# Designing a minibinder for a GntR family regulator

The target is a GntR family transcriptional regulator from Eubacteriales, possibly one domain of it.

Target sequence: MNTIPFESLTLNERAYSEIKKRIINREFQPGQRLVDSQLAEAFGISRTPIRDAMRKLTDEGLLINTSPRGFYVFHPSLKDLEEIFDISEMIELAAAKKIIATLSGRNFQEMEDKLTTLEQKANIINLVDDDEEFKRYMIDIADNKRLYDIYLKNQSQRVLLANIIFYDKSGEARKNRIEKSRMVHNKIIYGLKTLDLAFTSDAIAEHTNYGRQDAIQYINQLSEILHKK

Starting binder sequence: MTREEKERAAAELLEGMTPEERDALTELLLRIDPERGFEFQDALEEGGGDMTDPEIVERATDAIVNAGFFEFMRERE

Predicted starting complex, target first:
Amino acid sequence: MNTIPFESLTLNERAYSEIKKRIINREFQPGQRLVDSQLAEAFGISRTPIRDAMRKLTDEGLLINTSPRGFYVFHPSLKDLEEIFDISEMIELAAAKKIIATLSGRNFQEMEDKLTTLEQKANIINLVDDDEEFKRYMIDIADNKRLYDIYLKNQSQRVLLANIIFYDKSGEARKNRIEKSRMVHNKIIYGLKTLDLAFTSDAIAEHTNYGRQDAIQYINQLSEILHKK
Amino acid sequence: MTREEKERAAAELLEGMTPEERDALTELLLRIDPERGFEFQDALEEGGGDMTDPEIVERATDAIVNAGFFEFMRERE
Repeated sequence: MNTIPFESLTLNERAYSEIKKRIINREFQPGQRLVDSQLAEAFGISRTPIRDAMRKLTDEGLLINTSPRGFYVFHPSLKDLEEIFDISEMIELAAAKKIIATLSGRNFQEMEDKLTTLEQKANIINLVDDDEEFKRYMIDIADNKRLYDIYLKNQSQRVLLANIIFYDKSGEARKNRIEKSRMVHNKIIYGLKTLDLAFTSDAIAEHTNYGRQDAIQYINQLSEILHKK
Repeated sequence: MTREEKERAAAELLEGMTPEERDALTELLLRIDPERGFEFQDALEEGGGDMTDPEIVERATDAIVNAGFFEFMRERE
């Protein structure tokens, strides 16, 4: 194999990647209706690769297909937010329990090496992407493929939610929030290394609660705009 | 609040709404009740932002009231 062409992606894969990027970046707004014929025209390609890309996006929960509305960009309700945080916390706890069990057993050395890598990921720079990568890696090293696959299935919705919540957070507020995440990541690492499930569980809950507080703050900001009227 | 009072308040809310306020209201309605949020968004799109059409105003107002917007906002006072 001499080279792998930069443009080796199929039209389906390119359409998927571009539509997903526009959803995550809010170029396609949460709740926005997407029509395959309009997207095909805009991208200058046929409807088949567009429809295939939209099907894939629907499977991962970034698009919702309902009658009579058709396809629209996922827009998490307050109930969706609560459910997403609840599920993420449960999966993280299950992963932490497995990691501690492994550290207590015969294969502890390999897990210690993986925890060193996890510790490096705790020093986040990008509030959304690096925080998600820390969690993804922690769940990956727990070595439960079904748990990991479930976590990945909902990853796109979690990233979209975080981008919605943090869209306008900048400057000092963003720096302070990053430091809170770093602090909690380090607590999780400490709990894992000391085989303290209760401490680890509390740290994971603290991290999730910051996410809930971020969502509340976002809602309050919207409400404040309307109260001025 | 009675239904009539909510309808009047919703109509007043829509009057002279800035683009920022419109976006915030749309976002908030979609959070509270996605179906009513879509109804509101559809009304705005069909009216082209024109709030002088009585049918459009009625649909937008109904979406706001039926979503429980005023109950939601009172909880945040």

All structures and outcomes here are computed predictions, and none comes from a laboratory measurement.

## Mutant 1: E27H

What happens when histidine replaces glutamate in the binder's second helix?

Prediction: The substitution is neutral, and the starting design remains the incumbent. Binder E27 hydrogen-bonds to target Y218 and rests against target L222, whereas histidine only grazes this area. Elsewhere, binder Q41 gains a hydrogen bond to the target's G31 backbone, and binder D42 a salt bridge to target R33, which may offset the loss.

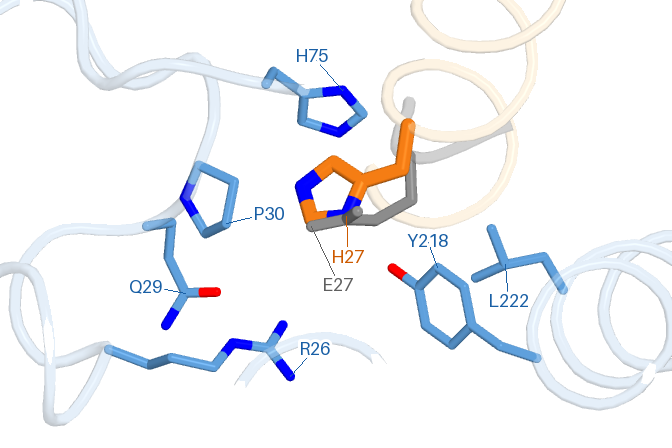
E27H near target R26, H75, Y218 and L222, with the old side chain in gray, the new one in orange and target residues in blue. Here and below, any dashes link polar atoms that lie close in one sampled model; the description keeps to bonds found in a majority of the models.

## Mutant 2: A24M

How does the binder fare with methionine in place of this helix 2 alanine?

Prediction: It is expected to be a weaker binder, so alanine stays. Binder A24 lies against target I225 and L226. The mutant cannot be placed reliably on the target, so its contacts offer no explanation, though a long side chain may simply lack room here.

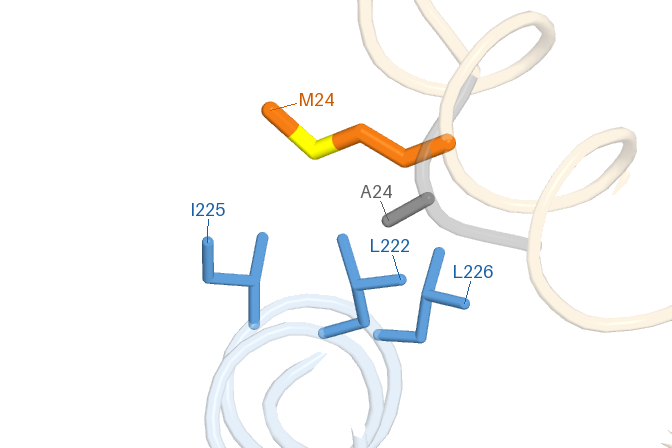
A24M with target L222, I225 and L226.

## Mutant 3: F38L

What follows from exchanging an aromatic ring for leucine in binder helix 3?

Prediction: The modelled interface improves, and this mutant becomes the incumbent. Leucine keeps the phenylalanine's contacts with target G31, R69 and Y72 and also reaches target H75. Meanwhile, binder R31 leaves that histidine and hydrogen-bonds to target Y218. A smaller, branched hydrophobic group may fit this surface more comfortably than a rigid ring.

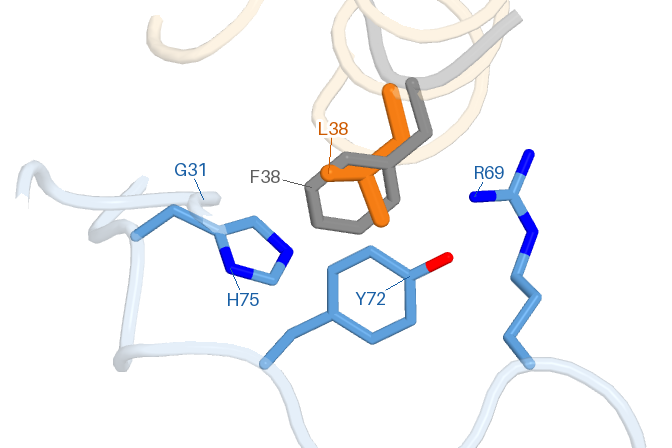
F38L with target G31, R69, Y72 and H75.

## Mutant 4: E27H

What does histidine at binder position 27 do in the current incumbent?

Prediction: It is harmless but brings no advantage, and it is not kept. The glutamate's salt bridge to target R26 and hydrogen bond to target Y218 give way to a hydrogen bond with target Q29 and contact with target P30. Both side chains touch target L222, and the exchange appears roughly even.

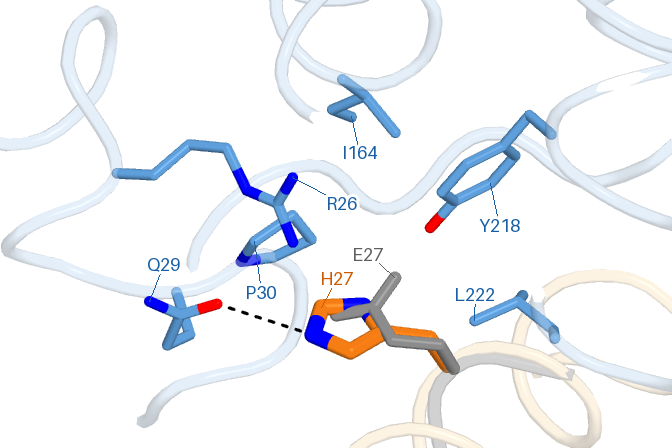
E27H with target R26, Q29, P30, Y218 and L222.

## Mutant 5: L38R

What is the effect of a positive charge at binder position 38?

Prediction: The substitution is deleterious, and leucine is retained. Arginine hydrogen-bonds to target H75 but gives up the leucine's packing against target G31, R69, Y72 and H75. Binder R31 also loses its bond to target Y218. The new polar contact probably cannot make up for the lost nonpolar fit.

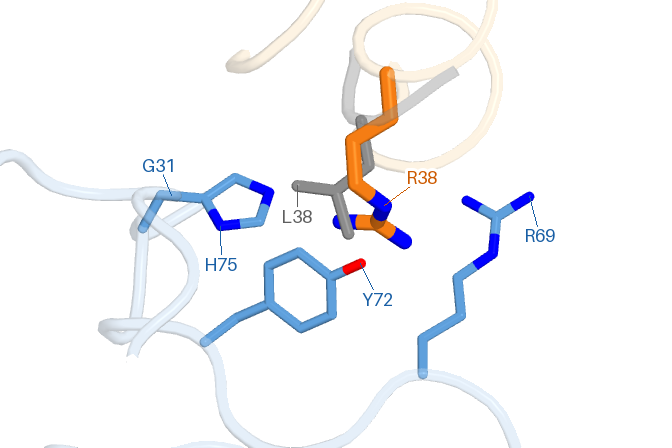
L38R with target G31, R69, Y72 and H75.

## Mutant 6: L38R/T61I

How does that arginine perform alongside an isoleucine in binder helix 4?

Prediction: The modelled interface deteriorates, so the incumbent stands. Binder position 61 has no lasting contact with the target as either threonine or isoleucine. Binder R38 now lies against target R69, bringing like charges together. Because L38R is also harmful alone, it is the likelier cause.

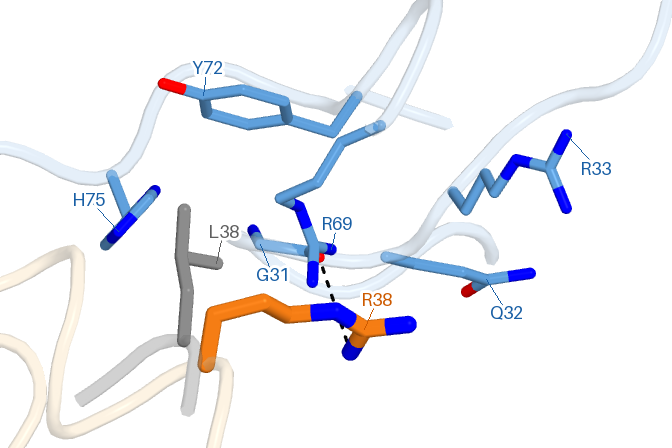
L38R with target G31, R33, R69, Y72 and H75.

## Mutant 7: R31L

What happens when leucine replaces this arginine in binder helix 2?

Prediction: The mutant is expected to be a much stronger binder and becomes the incumbent. Arginine hydrogen-bonds to target Y218 and the target's P76 backbone, and touches target L78 and I219. Leucine gives up those side-chain bonds and nestles against target H75 and L78, preserving the main-chain hydrogen bond to L78. Binder E27 also gains a hydrogen bond to target H75.

A plausible reason is that this partly hydrophobic site suits leucine better than a charged group, which is costly to remove from water.

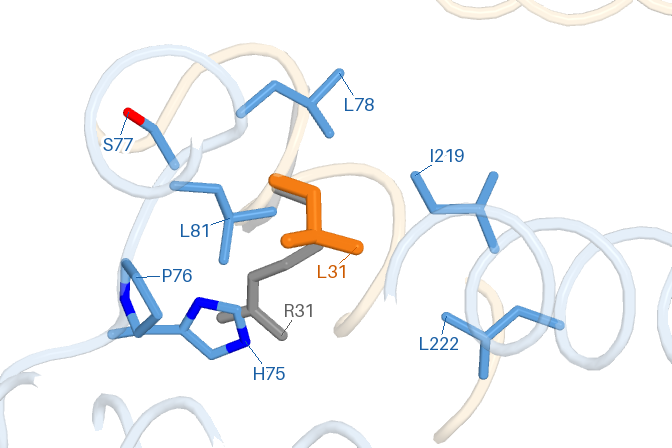
R31L with target H75, P76, L78 and I219.

## Mutant 8: L28H/F72Y

How do more polar side chains fare in binder helices 2 and 5?

Prediction: The pair is strongly deleterious and is discarded. Binder L28 touches target L222, while histidine extends to target I219, S223 and L226 as well, hydrogen-bonding to the serine. Tyrosine at binder position 72 keeps the phenylalanine's contacts with target L78 and I219. Burying polar groups among these hydrophobic residues may cost more than the added contacts return, but neither substitution is tested alone.

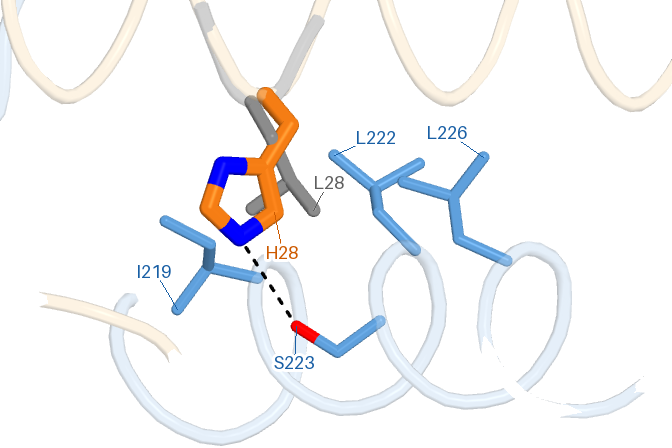
L28H with target I219, L222, S223 and L226.

## Mutant 9: E20D/L25I

What comes of two conservative substitutions in binder helix 2?

Prediction: Together they are neutral, and the incumbent is unchanged. The shorter aspartate nearly loses the glutamate's contact with target I225, while isoleucine meets target L226 just as leucine does. Preserving hydrophobic character at binder position 25 may be enough to absorb the change in shape.

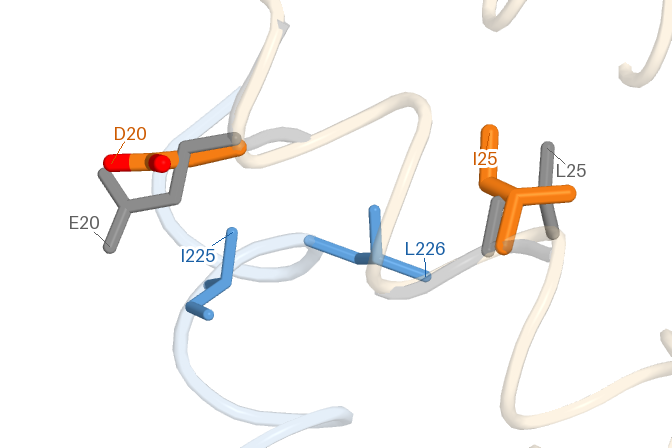
E20D and L25I with target I225 and L226.

## Mutant 10: E12L/M17L

What do leucines in binder helix 1 and the following loop do?

Prediction: They leave the modelled interface about as good as before and are not adopted. Binder position 12 only brushes target K229 as either residue, and L17 rests against that lysine as methionine does. With the contacts essentially unchanged, the target's last residue seems to offer these leucines little.

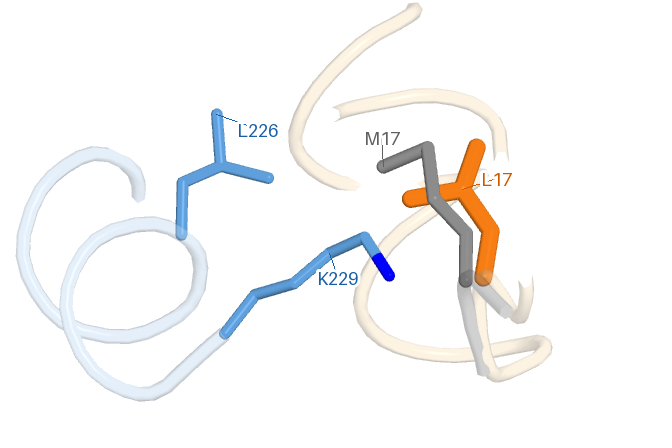
M17L with target L226 and K229.

## Mutant 11: E21Y/E27H

What happens when two glutamates in binder helix 2 become tyrosine and histidine?

Prediction: The combination is beneficial and becomes the incumbent. Binder E21 touches only target K229, whereas tyrosine also covers target I225 and L226 and hydrogen-bonds to the L226 backbone. Binder H27 gives up the glutamate's salt bridge to target R26 and hydrogen bonds to target H75 and Y218. It instead bonds to the target's P30 backbone and lies against target P30, H75 and L222. Elsewhere, binder E39 gains a salt bridge to target R69.

Tyrosine's broad ring plausibly suits the hydrophobic end of the target helix. However, E21Y is never tested alone, and E27H is neutral only in earlier backgrounds, so the credit belongs to the pair.

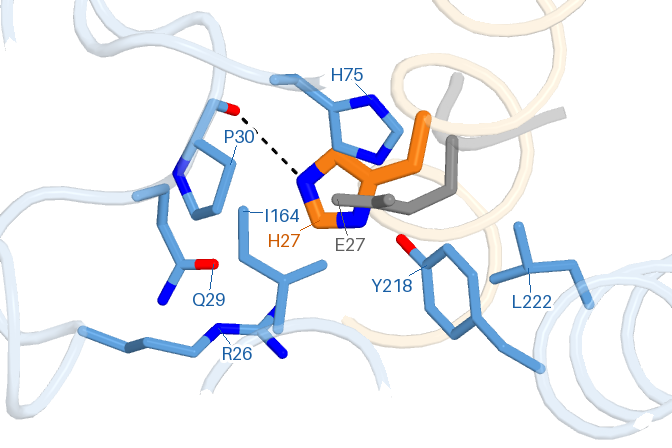
E27H with target R26, P30, H75, Y218 and L222.

## Mutant 12: L30V

How does the binder respond to a shorter hydrophobic side chain here in helix 2?

Prediction: The substitution is harmful, so leucine stays. Valine still touches target H75, as leucine does, but binder H27 loses contact with that residue. The links from binder E39 to target R69 and from binder D42 to target Y72 also disappear. Leucine's reach may help position its neighbours, and valine is generally less favorable in a helix.

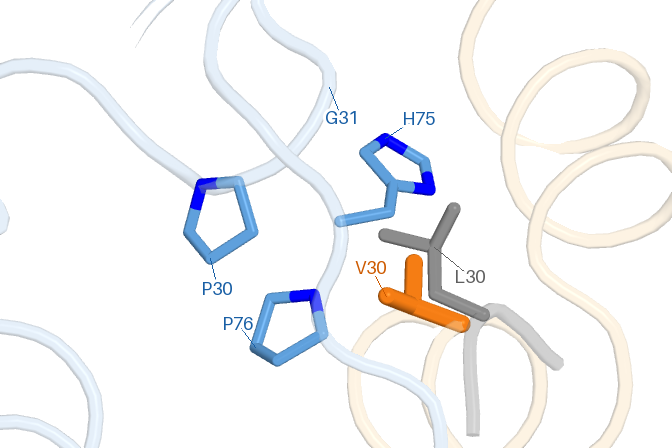
L30V with target P30, G31, H75 and P76.

## Mutant 13: Q41S

What is the effect of trimming this glutamine in binder helix 3 to serine?

Prediction: The change is neutral and is not carried forward. Glutamine leans against target G31, while serine hydrogen-bonds to the same residue's backbone. This target loop seems to accept either polar side chain.

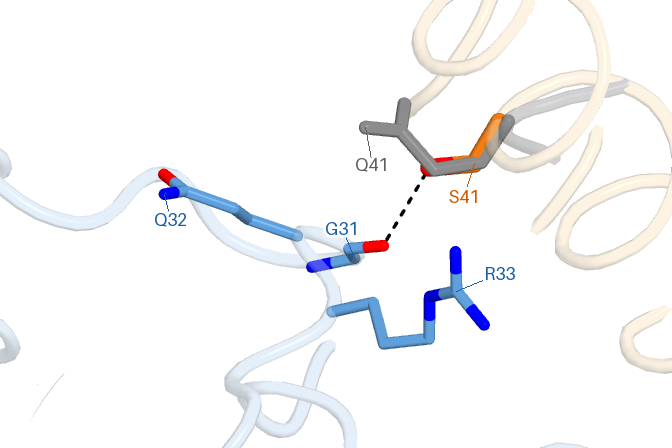
Q41S with target G31, Q32 and R33.

## Mutant 14: G16E/F69Q

What follows from glutamate in the binder's first loop and glutamine in its fifth helix?

Prediction: The modelled interface deteriorates sharply, and the incumbent is retained. Binder position 16 hardly reaches target K229 before or after. Glutamine loses the contact of binder F69 with target L226 and only skims target L78. Binder A24 and L28 also lose contact with target L226, and binder Y21 loses its hydrogen bond to it.

Disruption of this hydrophobic cluster is a likely explanation, although replacing a flexible loop glycine could also contribute, and the two effects are not separated.

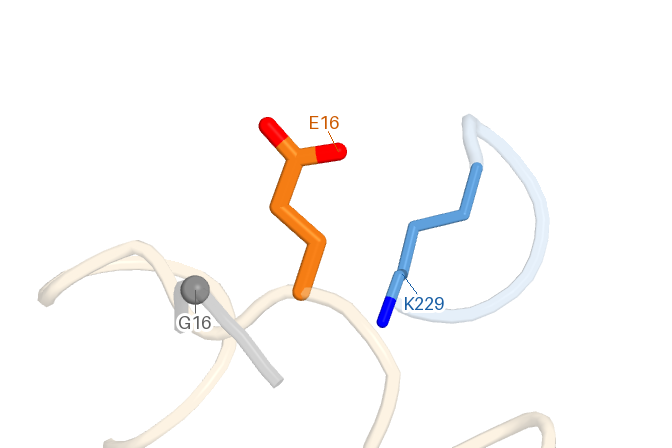
G16E with target K229.

## Mutant 15: A24F

How does an aromatic ring fare at binder position 24?

Prediction: The mutant is expected to be a much weaker binder, and alanine is kept. Phenylalanine adds target L222 to the alanine's contacts with target I225 and L226. However, binder E20 loses contact with target I225, and binder H27 with target L222. Taken with A24M, this suggests that the helices approach too closely here for a bulky side chain.

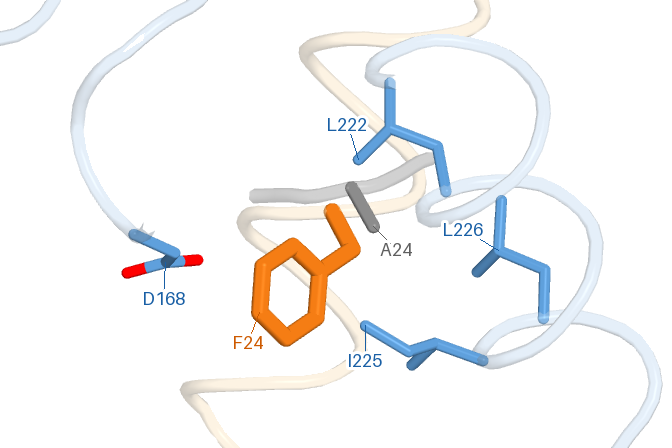
A24F with target D168, L222, I225 and L226.

## Mutant 16: E39D

What happens when this acidic side chain in binder helix 3 is shortened?

Prediction: The substitution is harmless, with no clear gain, so the incumbent stays. Aspartate keeps the glutamate's salt bridge to target R69, suggesting that either length can reach the flexible arginine.

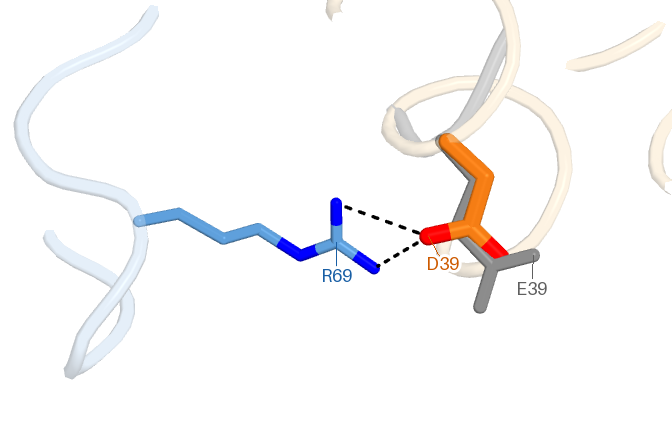
E39D with target R69.

## The final design

The best design is mutant 11, carrying E21Y/E27H/R31L/F38L. Its modelled interface is confident, and it is predicted to be a much stronger binder than the starting design.

Final binder sequence: MTREEKERAAAELLEGMTPEYRDALTHLLLLIDPERGLEFQDALEEGGGDMTDPEIVERATDAIVNAGFFEFMRERE

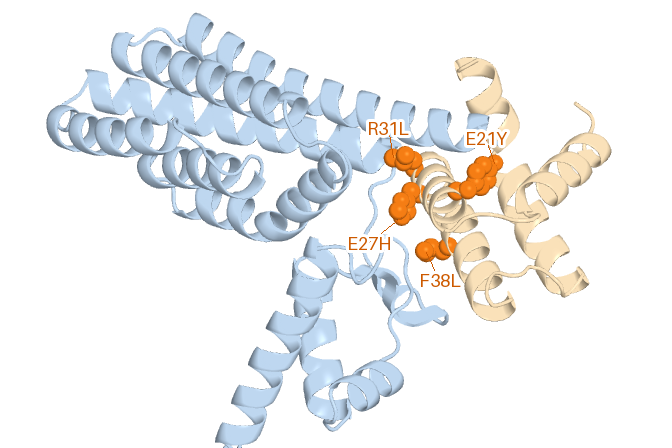
The final complex, with the target in pale blue, the binder in pale orange and the side chains that differ from the start as orange spheres.

## What this target wants from a binder

The predictions favor hydrophobic cover for the target's last helix, around I219, L222, I225 and L226. Binder L25, L28, F69 and F72 provide it, along with Y21, which is beneficial when paired with H27. Within this patch, binder position 24 does best as a small alanine.

Around target Y72, H75 and L78, the predictions favor leucine at binder positions 30, 31 and 38. Leucine at 31, which keeps the main-chain bond to target L78, gives the largest single predicted gain. Nearby, acidic binder residues 39 and 42 pair with target R69. There is latitude for glutamate or aspartate at binder position 39, and glutamine or serine at 41.

The predictions argue against bulk at binder position 24, valine at 30, and arginine at 31 or 38. They also disfavor polar replacements at binder positions 28, 69 and 72, though that evidence comes only from double mutants.